Interviewer: What surface does this minibinder cover on its target, a flavodoxin from Propionibacteriales?

Target sequence: MRALVVFESMFGNTARAADAVAQGLRGAGVEVEVVDVRAAPALLPPDLDLLVVGAPTHAFGLSRPATRTDAVRQGAPPERAVTGIREWLESLEVPSGSATPLLAAFDTHATRVRWSPWSASSSIAKVAARRGLGCDARLGLVVDDVAGPLVDGERERAVDFGAALAARCRSRSARPG

Starting binder: MSEEEKLKNEIIEDLKKYADDEEMEEQLEKFIKSLNSKQFKNFLKLYREFRQGKILELSIPPD

Co-folded model of the target and the binder:
Amino acid sequence: MRALVVFESMFGNTARAADAVAQGLRGAGVEVEVVDVRAAPALLPPDLDLLVVGAPTHAFGLSRPATRTDAVRQGAPPERAVTGIREWLESLEVPSGSATPLLAAFDTHATRVRWSPWSASSSIAKVAARRGLGCDARLGLVVDDVAGPLVDGERERAVDFGAALAARCRSRSARPG
Amino acid sequence: MSEEEKLKNEIIEDLKKYADDEEMEEQLEKFIKSLNSKQFKNFLKLYREFRQGKILELSIPPD
């Protein structure tokens, strides 16, 4: 069973969350590649069982050039502002004749903005649906501040999410998306 | 219209550019217009921090 984890991270928190999800997947015997969105493939690999997409919540969802510029102003590396998960998903090619993978989404969001009906993971689900990829699971993770860290217990939640995704893929491997 | 209503409308128009689609634009407008004065004052503090680049995300505060 093979998974790809694609993440966007301005300050490293979402990257650490992606690593924790991957740890949970690998602990359940899944072959996992973890890729920064800047290096993500333009063509969805045809033999994936699971795609996991993670991003920080900006405004009400996935980042945009303006909010990534704000992140650079706050100390994020400028190279991380060049692109994001929204741009990647919008241009992603899904190969014809291949079964689509299960899709899971996760986001990071700050402690003081805990309640919102909108998040990066909900935006991932919407944008991915336009590409024919239905979202099967979502997780929101809390960071202490813009620069993090992840709040105590959130890394464990990400590991548990990865393990749960592995179990879902096994139970549904004969009927991919 | 009141000063609060005028300010709500200005903020709605500013924030619509961060919406994923037209449905979300309508939901955002409906939600902000439904805020009572206390809720709106709390939201306005977060909105100003967002515009200053001090935070990267907005929430709609509970009661």

Designer: Mostly loops, where the target's aromatic F60 and W118 lie among basic residues such as R64, R112 and K126. The binder covers them with three helices, a connecting loop and an extended tail. All structures and binding effects here are computed, not measured.

Interviewer: Binder Q27 grazes target W118, I60 rests on it, and E57 lies against T57, H109 and their neighbors, hydrogen-bonding to A110's backbone. What do Q27S, E57R and I60V do?

Designer: The variant is expected to be a much weaker binder, with no reliable pose. Arginine may not fit the glutamate's niche, though any of the mutations could contribute.

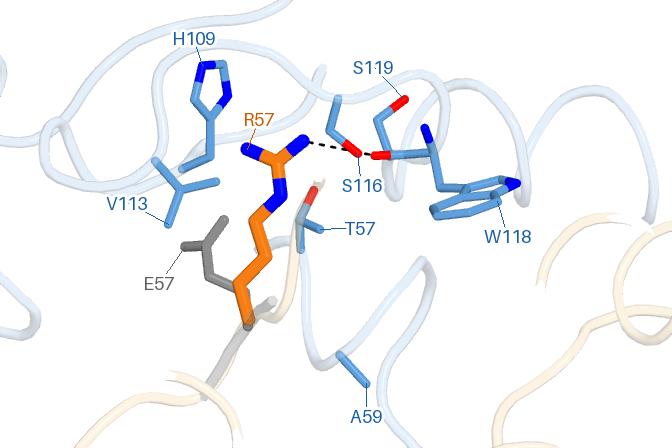
E57R near target T57, H109 and V113, with the old side chain gray, the new one orange and target residues blue. These views use one predicted model apiece and draw its polar contacts as dashes; some don't hold up in repeat predictions, and the text doesn't count them.

Interviewer: And G53E with I55L? The glycine's backbone hydrogen-bonds to target Q74, while I55 brushes Q74 and R112.

Designer: Much weaker binding is expected, and the binder's placement is uncertain. Perhaps the turn into the tail needs backbone angles that glycine reaches most easily.

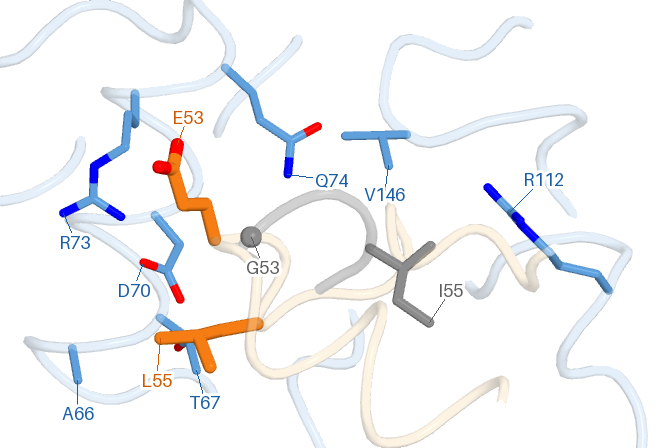
I55L and G53E, overlaid on the earlier pose, near target D70, Q74 and R112.

Interviewer: What about L28A, S59W and I60V? L28 sits against target F60 and W118, S59 against V113, and I60 against W118.

Designer: This is predicted to be a far weaker binder, without a dependable pose. Shortening two hydrophobic side chains may uncover the aromatics, and tryptophan may crowd the tail.

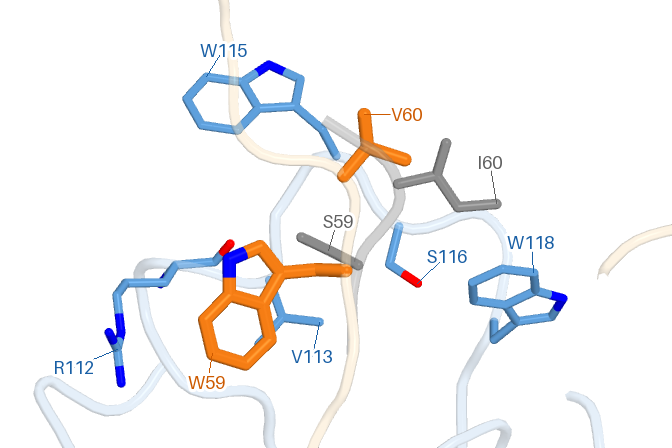
S59W and I60V beside target V113, W115 and W118.

Interviewer: Binder L58 also touches target F60, and pairs its backbone with A59. Suppose L28E comes with L58A?

Designer: Expect a much weaker binder. No convincing complex emerges, but both leucines cover target F60, and a charge and a methyl group are probably poor substitutes.

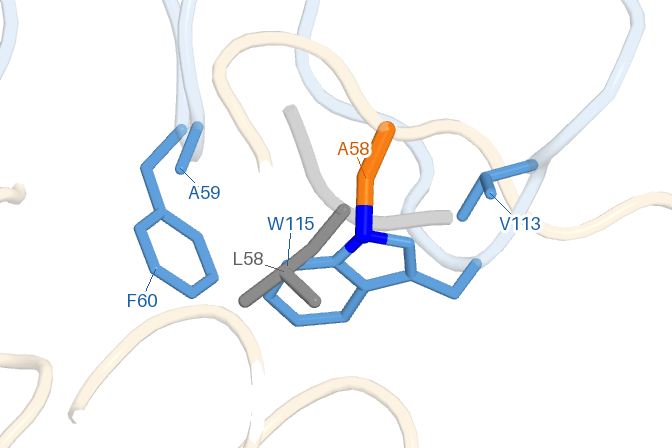
L58A beside target A59 and F60.

Interviewer: Binder E49 forms a salt bridge with target R112, F50 meets A59 and T67, and S59 meets V113. How do E49K, F50H and S59G fare?

Designer: They yield a weaker predicted binder. The bridge disappears, H50 and G59 only skim the target, and binder D20 stops pressing on target S123. A new hydrogen bond from binder I60's backbone to target W115 apparently cannot compensate.

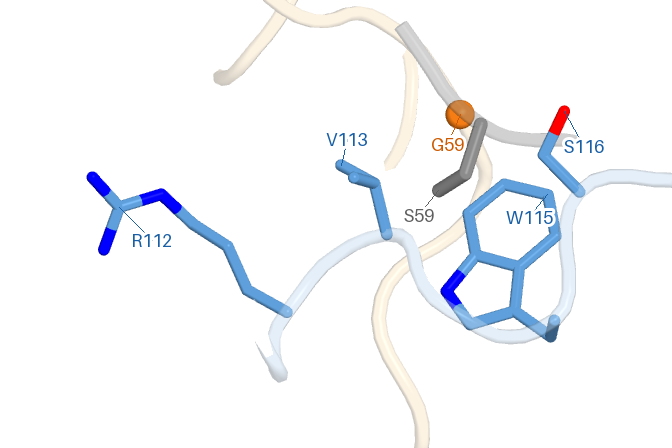
S59G near target V113 and W115.

Interviewer: F50Y, G53V and E57D change residues that contact target T67, Q74 and A110, respectively. What follows?

Designer: A far weaker binder is expected, with no trustworthy pose. Aspartate might fall short of the target backbone, or valine might strain the turn; the effects cannot be separated.

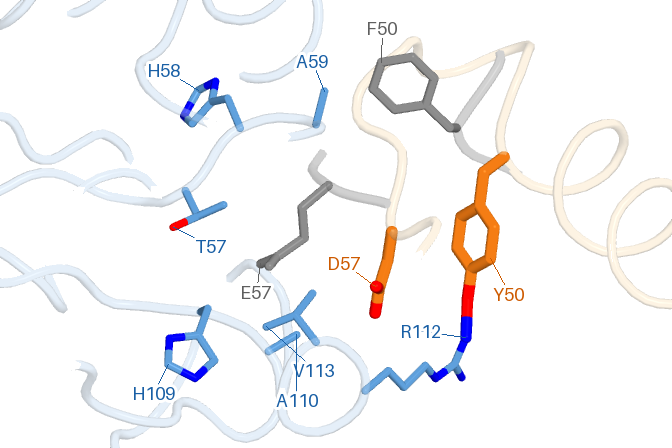
E57D and F50Y near target A59, H109 and A110.

Interviewer: How about K54E with L58Y? The lysine lightly touches target Q74, R112 and V146, and the leucine lies on F60.

Designer: Predicted binding falls sharply, so the starting design remains the template. Without a settled pose, the contacts offer no explanation.

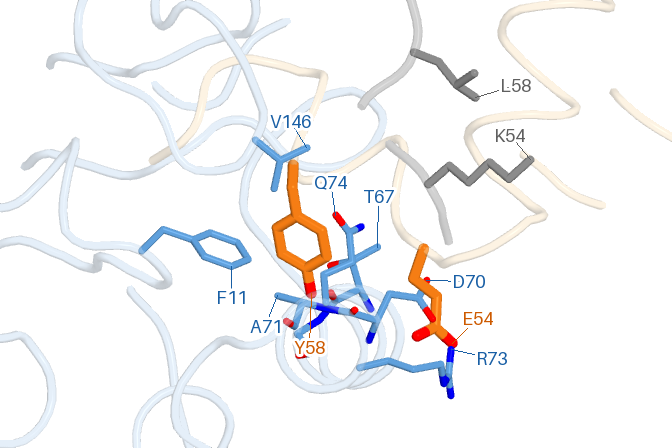
L58Y and K54E, overlaid on the earlier pose, with target D70, Q74 and V146.

Interviewer: Consider I12V, K17E and Q27E. I12 has no lasting target contact, K17's backbone bonds to target R64, and Q27 grazes W118.

Designer: This variant is expected to be a stronger binder and becomes the template. E27 hydrogen-bonds to target W118, E17 keeps the backbone bond, and V12 stays off the interface. A carboxylate accepting a bond from the indole NH plausibly helps, as might extra negative charge near a basic surface, but no mutation is isolated.

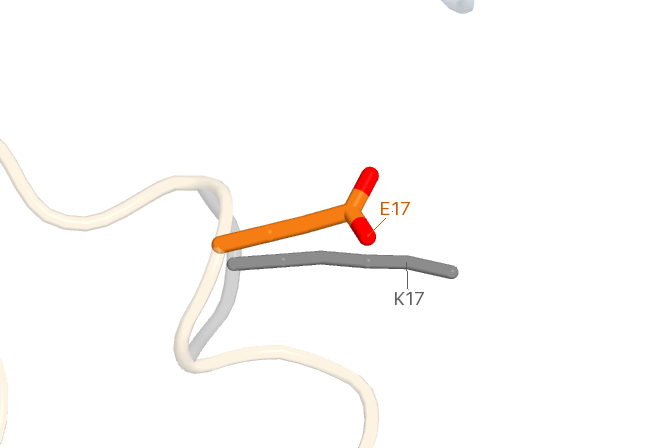
K17E, with no target residue close enough to draw.

Interviewer: On that template, what do L58Y and S59Y do, where the old residues meet target A59, F60 and V113?

Designer: The prediction is a weaker binder. Y58 still touches target F60 but loses the backbone pairing with A59, and Y59 leans on R112 instead of V113. The larger rings may displace the tail.

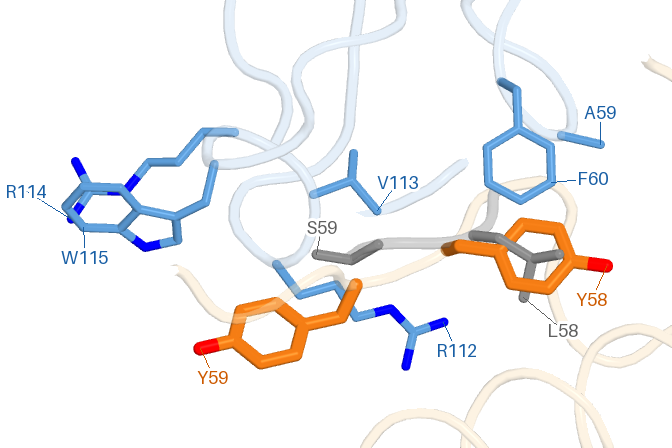
S59Y and L58Y near target F60, R112 and V113.

Interviewer: And D20N with F31Y? D20 makes a salt bridge to target R86, bonds to S123 and R130, and touches K126. F31 rests on target W118.

Designer: Binding is expected to weaken. N20 hydrogen-bonds to target R86 and S123 but loses the bridge and the K126 and R130 contacts. Y31 stays on W118, while binder Y18 leaves target T67. Removing a charge among basic residues is a likely cost.

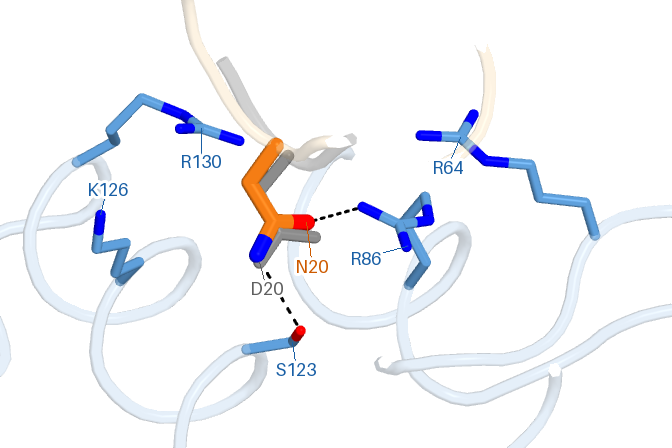
D20N among target R86, S123, K126 and R130.

Interviewer: What if F31A replaces that ring on target W118, while P62L changes a proline with no regular target contact?

Designer: Together they give a stronger predicted binder, and both carry forward. L62 settles against target W115, while A31 hardly reaches W118. The new hydrophobic contact may outweigh the losses, which include binder Y18's contact with target T67, E49's salt bridge and L58's backbone pairing.

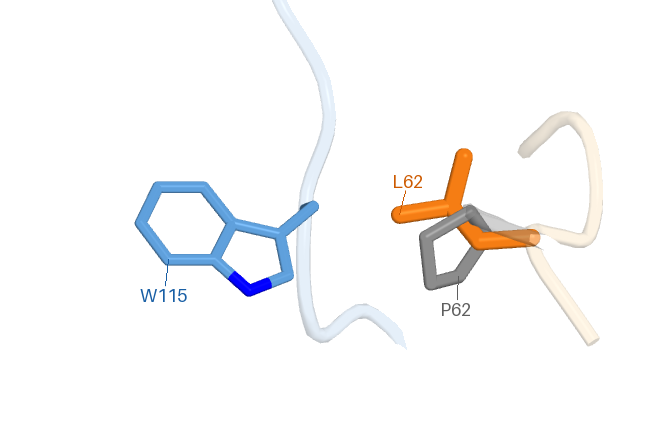
P62L beside target W115.

Interviewer: Take L15Y, L28S and L62M. These leucines cover target F60, F60 with W118, and W115, respectively.

Designer: That variant is expected to bind far more weakly, and its position is unresolved. Serine probably covers the aromatics poorly, and tyrosine may be too bulky.

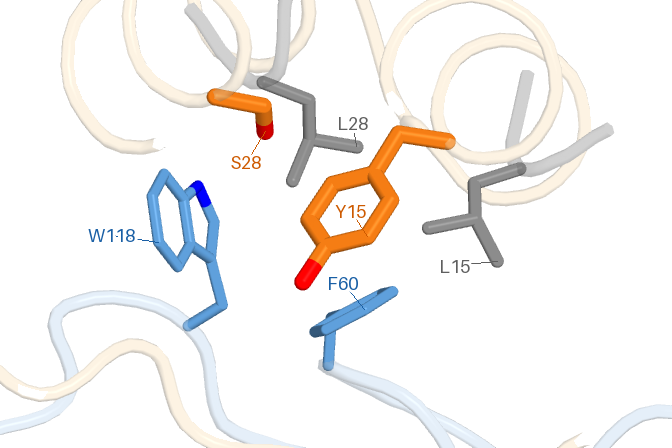
L28S and L15Y near target F60 and W118.

Interviewer: Binder E27 bonds to target W118, and E57 to A110's backbone. What happens with E27G and E57K?

Designer: A much weaker binder is predicted. Both bonds vanish, although K57 still lies against target T57, H109 and V113, and binder L58 regains its backbone pairing. Neither replacement has a side-chain acceptor, which may explain the drop.

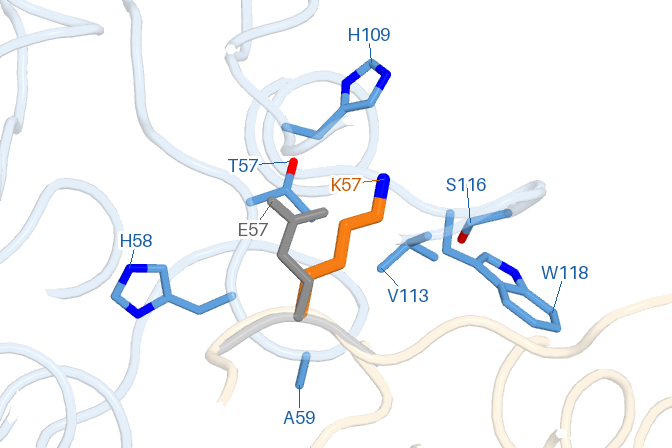
E57K near target T57, H109 and V113.

Interviewer: And M24D, I55S and E57S? M24 lies across target F60 and W118, I55 brushes Q74 and R112, and E57 reaches A110.

Designer: Expected binding is far weaker, despite a D24 salt bridge to target K126 and an S55 hydrogen bond to R112. D24 leaves target F60, S57 rests only on H58, and bonds from binder E27 to target W118 and binder K54 to target Q74 disappear. The new polar contacts seemingly cannot replace what is lost.

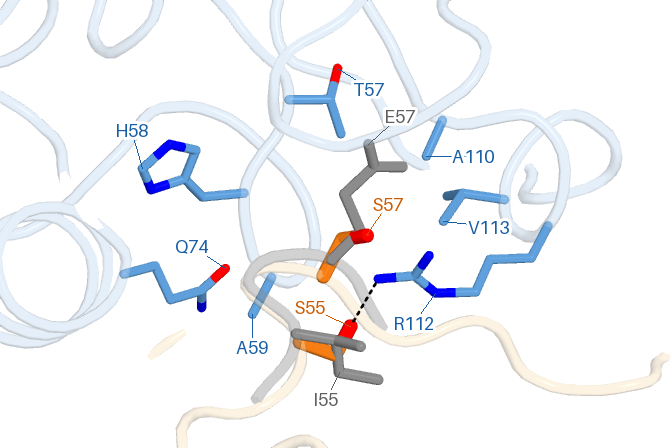
E57S and I55S near target H58, A110 and R112.

Interviewer: Neither binder L46 nor D63 consistently touches the target. What comes of L46Q and D63N?

Designer: The variant is expected to be a stronger binder and takes over as template. Q46 hydrogen-bonds to target R112, as do binder E57's backbone and S59, and binder L62 meets target P117. N63 remains uninvolved, so the network around R112 seems the likelier cause.

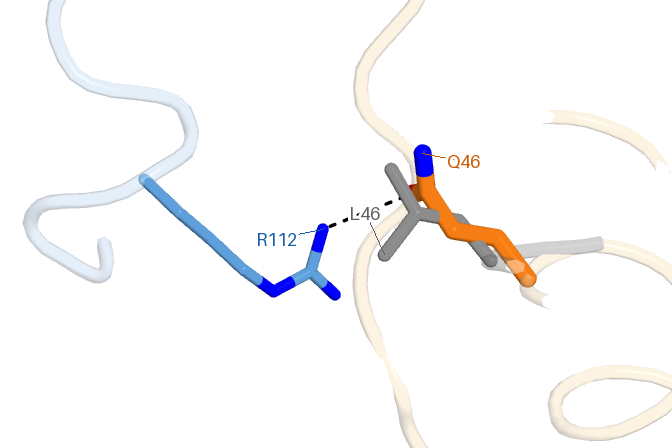
L46Q beside target R112.

Interviewer: What about L15V and F50Y, with the leucine on target F60 and the phenylalanine on A59 and T67?

Designer: They are predicted to make a much weaker binder. V15 keeps its contact, but Y50 loses target T67. Binder L56 shifts from target H58 toward F11 and Q74, binder Y18 leaves target R64, and binder K54 loses its Q74 bond. Small size changes may unsettle the surrounding fit.

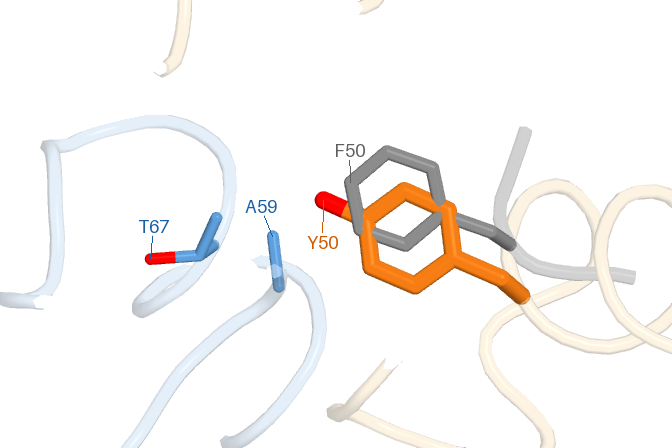
F50Y beside target A59 and T67.

Interviewer: And L56P, E57S and S59G? L56 touches target H58, D70 and A71 and pairs with A59's backbone; E57 bonds to A110 and R112, and S59 to R112.

Designer: Here a weaker binder is expected. P56 keeps the pairing but leaves target D70 and A71. The A110 bond goes, as do the bonds to R112, including binder Q46's, which probably loosens the tail.

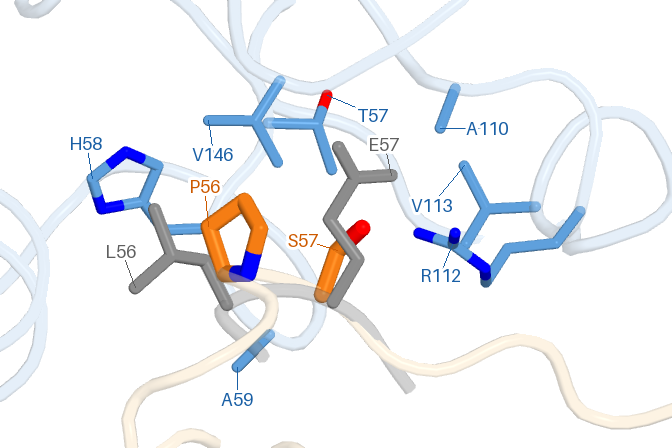
E57S and L56P near target H58, A59, A110 and R112.

Interviewer: Which design comes out best overall?

Designer: The one carrying I12V, K17E, Q27E, F31A, L46Q, P62L and D63N. It is expected to be a much stronger binder than the start, with a confidently modelled interface.

Final binder: MSEEEKLKNEIVEDLKEYADDEEMEEELEKAIKSLNSKQFKNFLKQYREFRQGKILELSIPLN

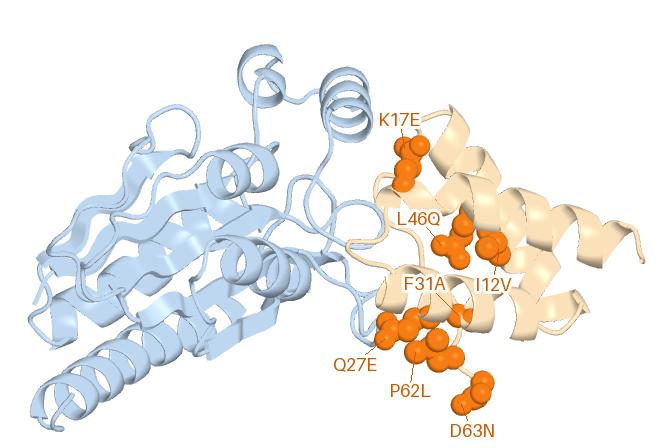
The final complex, with the target pale blue, the binder pale orange and side chains that differ from the start as orange spheres.

Interviewer: What does this target want from a binder?

Designer: The mutations come in groups, so individual roles are inferred. The predictions favor hydrophobic cover for target F60 and W118 from binder L15, M24, L28, L58 and I60, with F50 and L56 fitted around target H58 and A59, and leucine at binder position 62 near target W115 and P117.

They also favor well-placed polar groups on the binder: aspartate at 20 facing target R86, glutamates at 27 and 57 reaching W118 and A110's backbone, and glutamine at 46 with serine at 59 engaging R112. They argue for keeping glycine at binder position 53, and against small or polar residues at 28, tyrosine at 50 or 58, bulky rings at 59, and shorter or positive side chains at 57.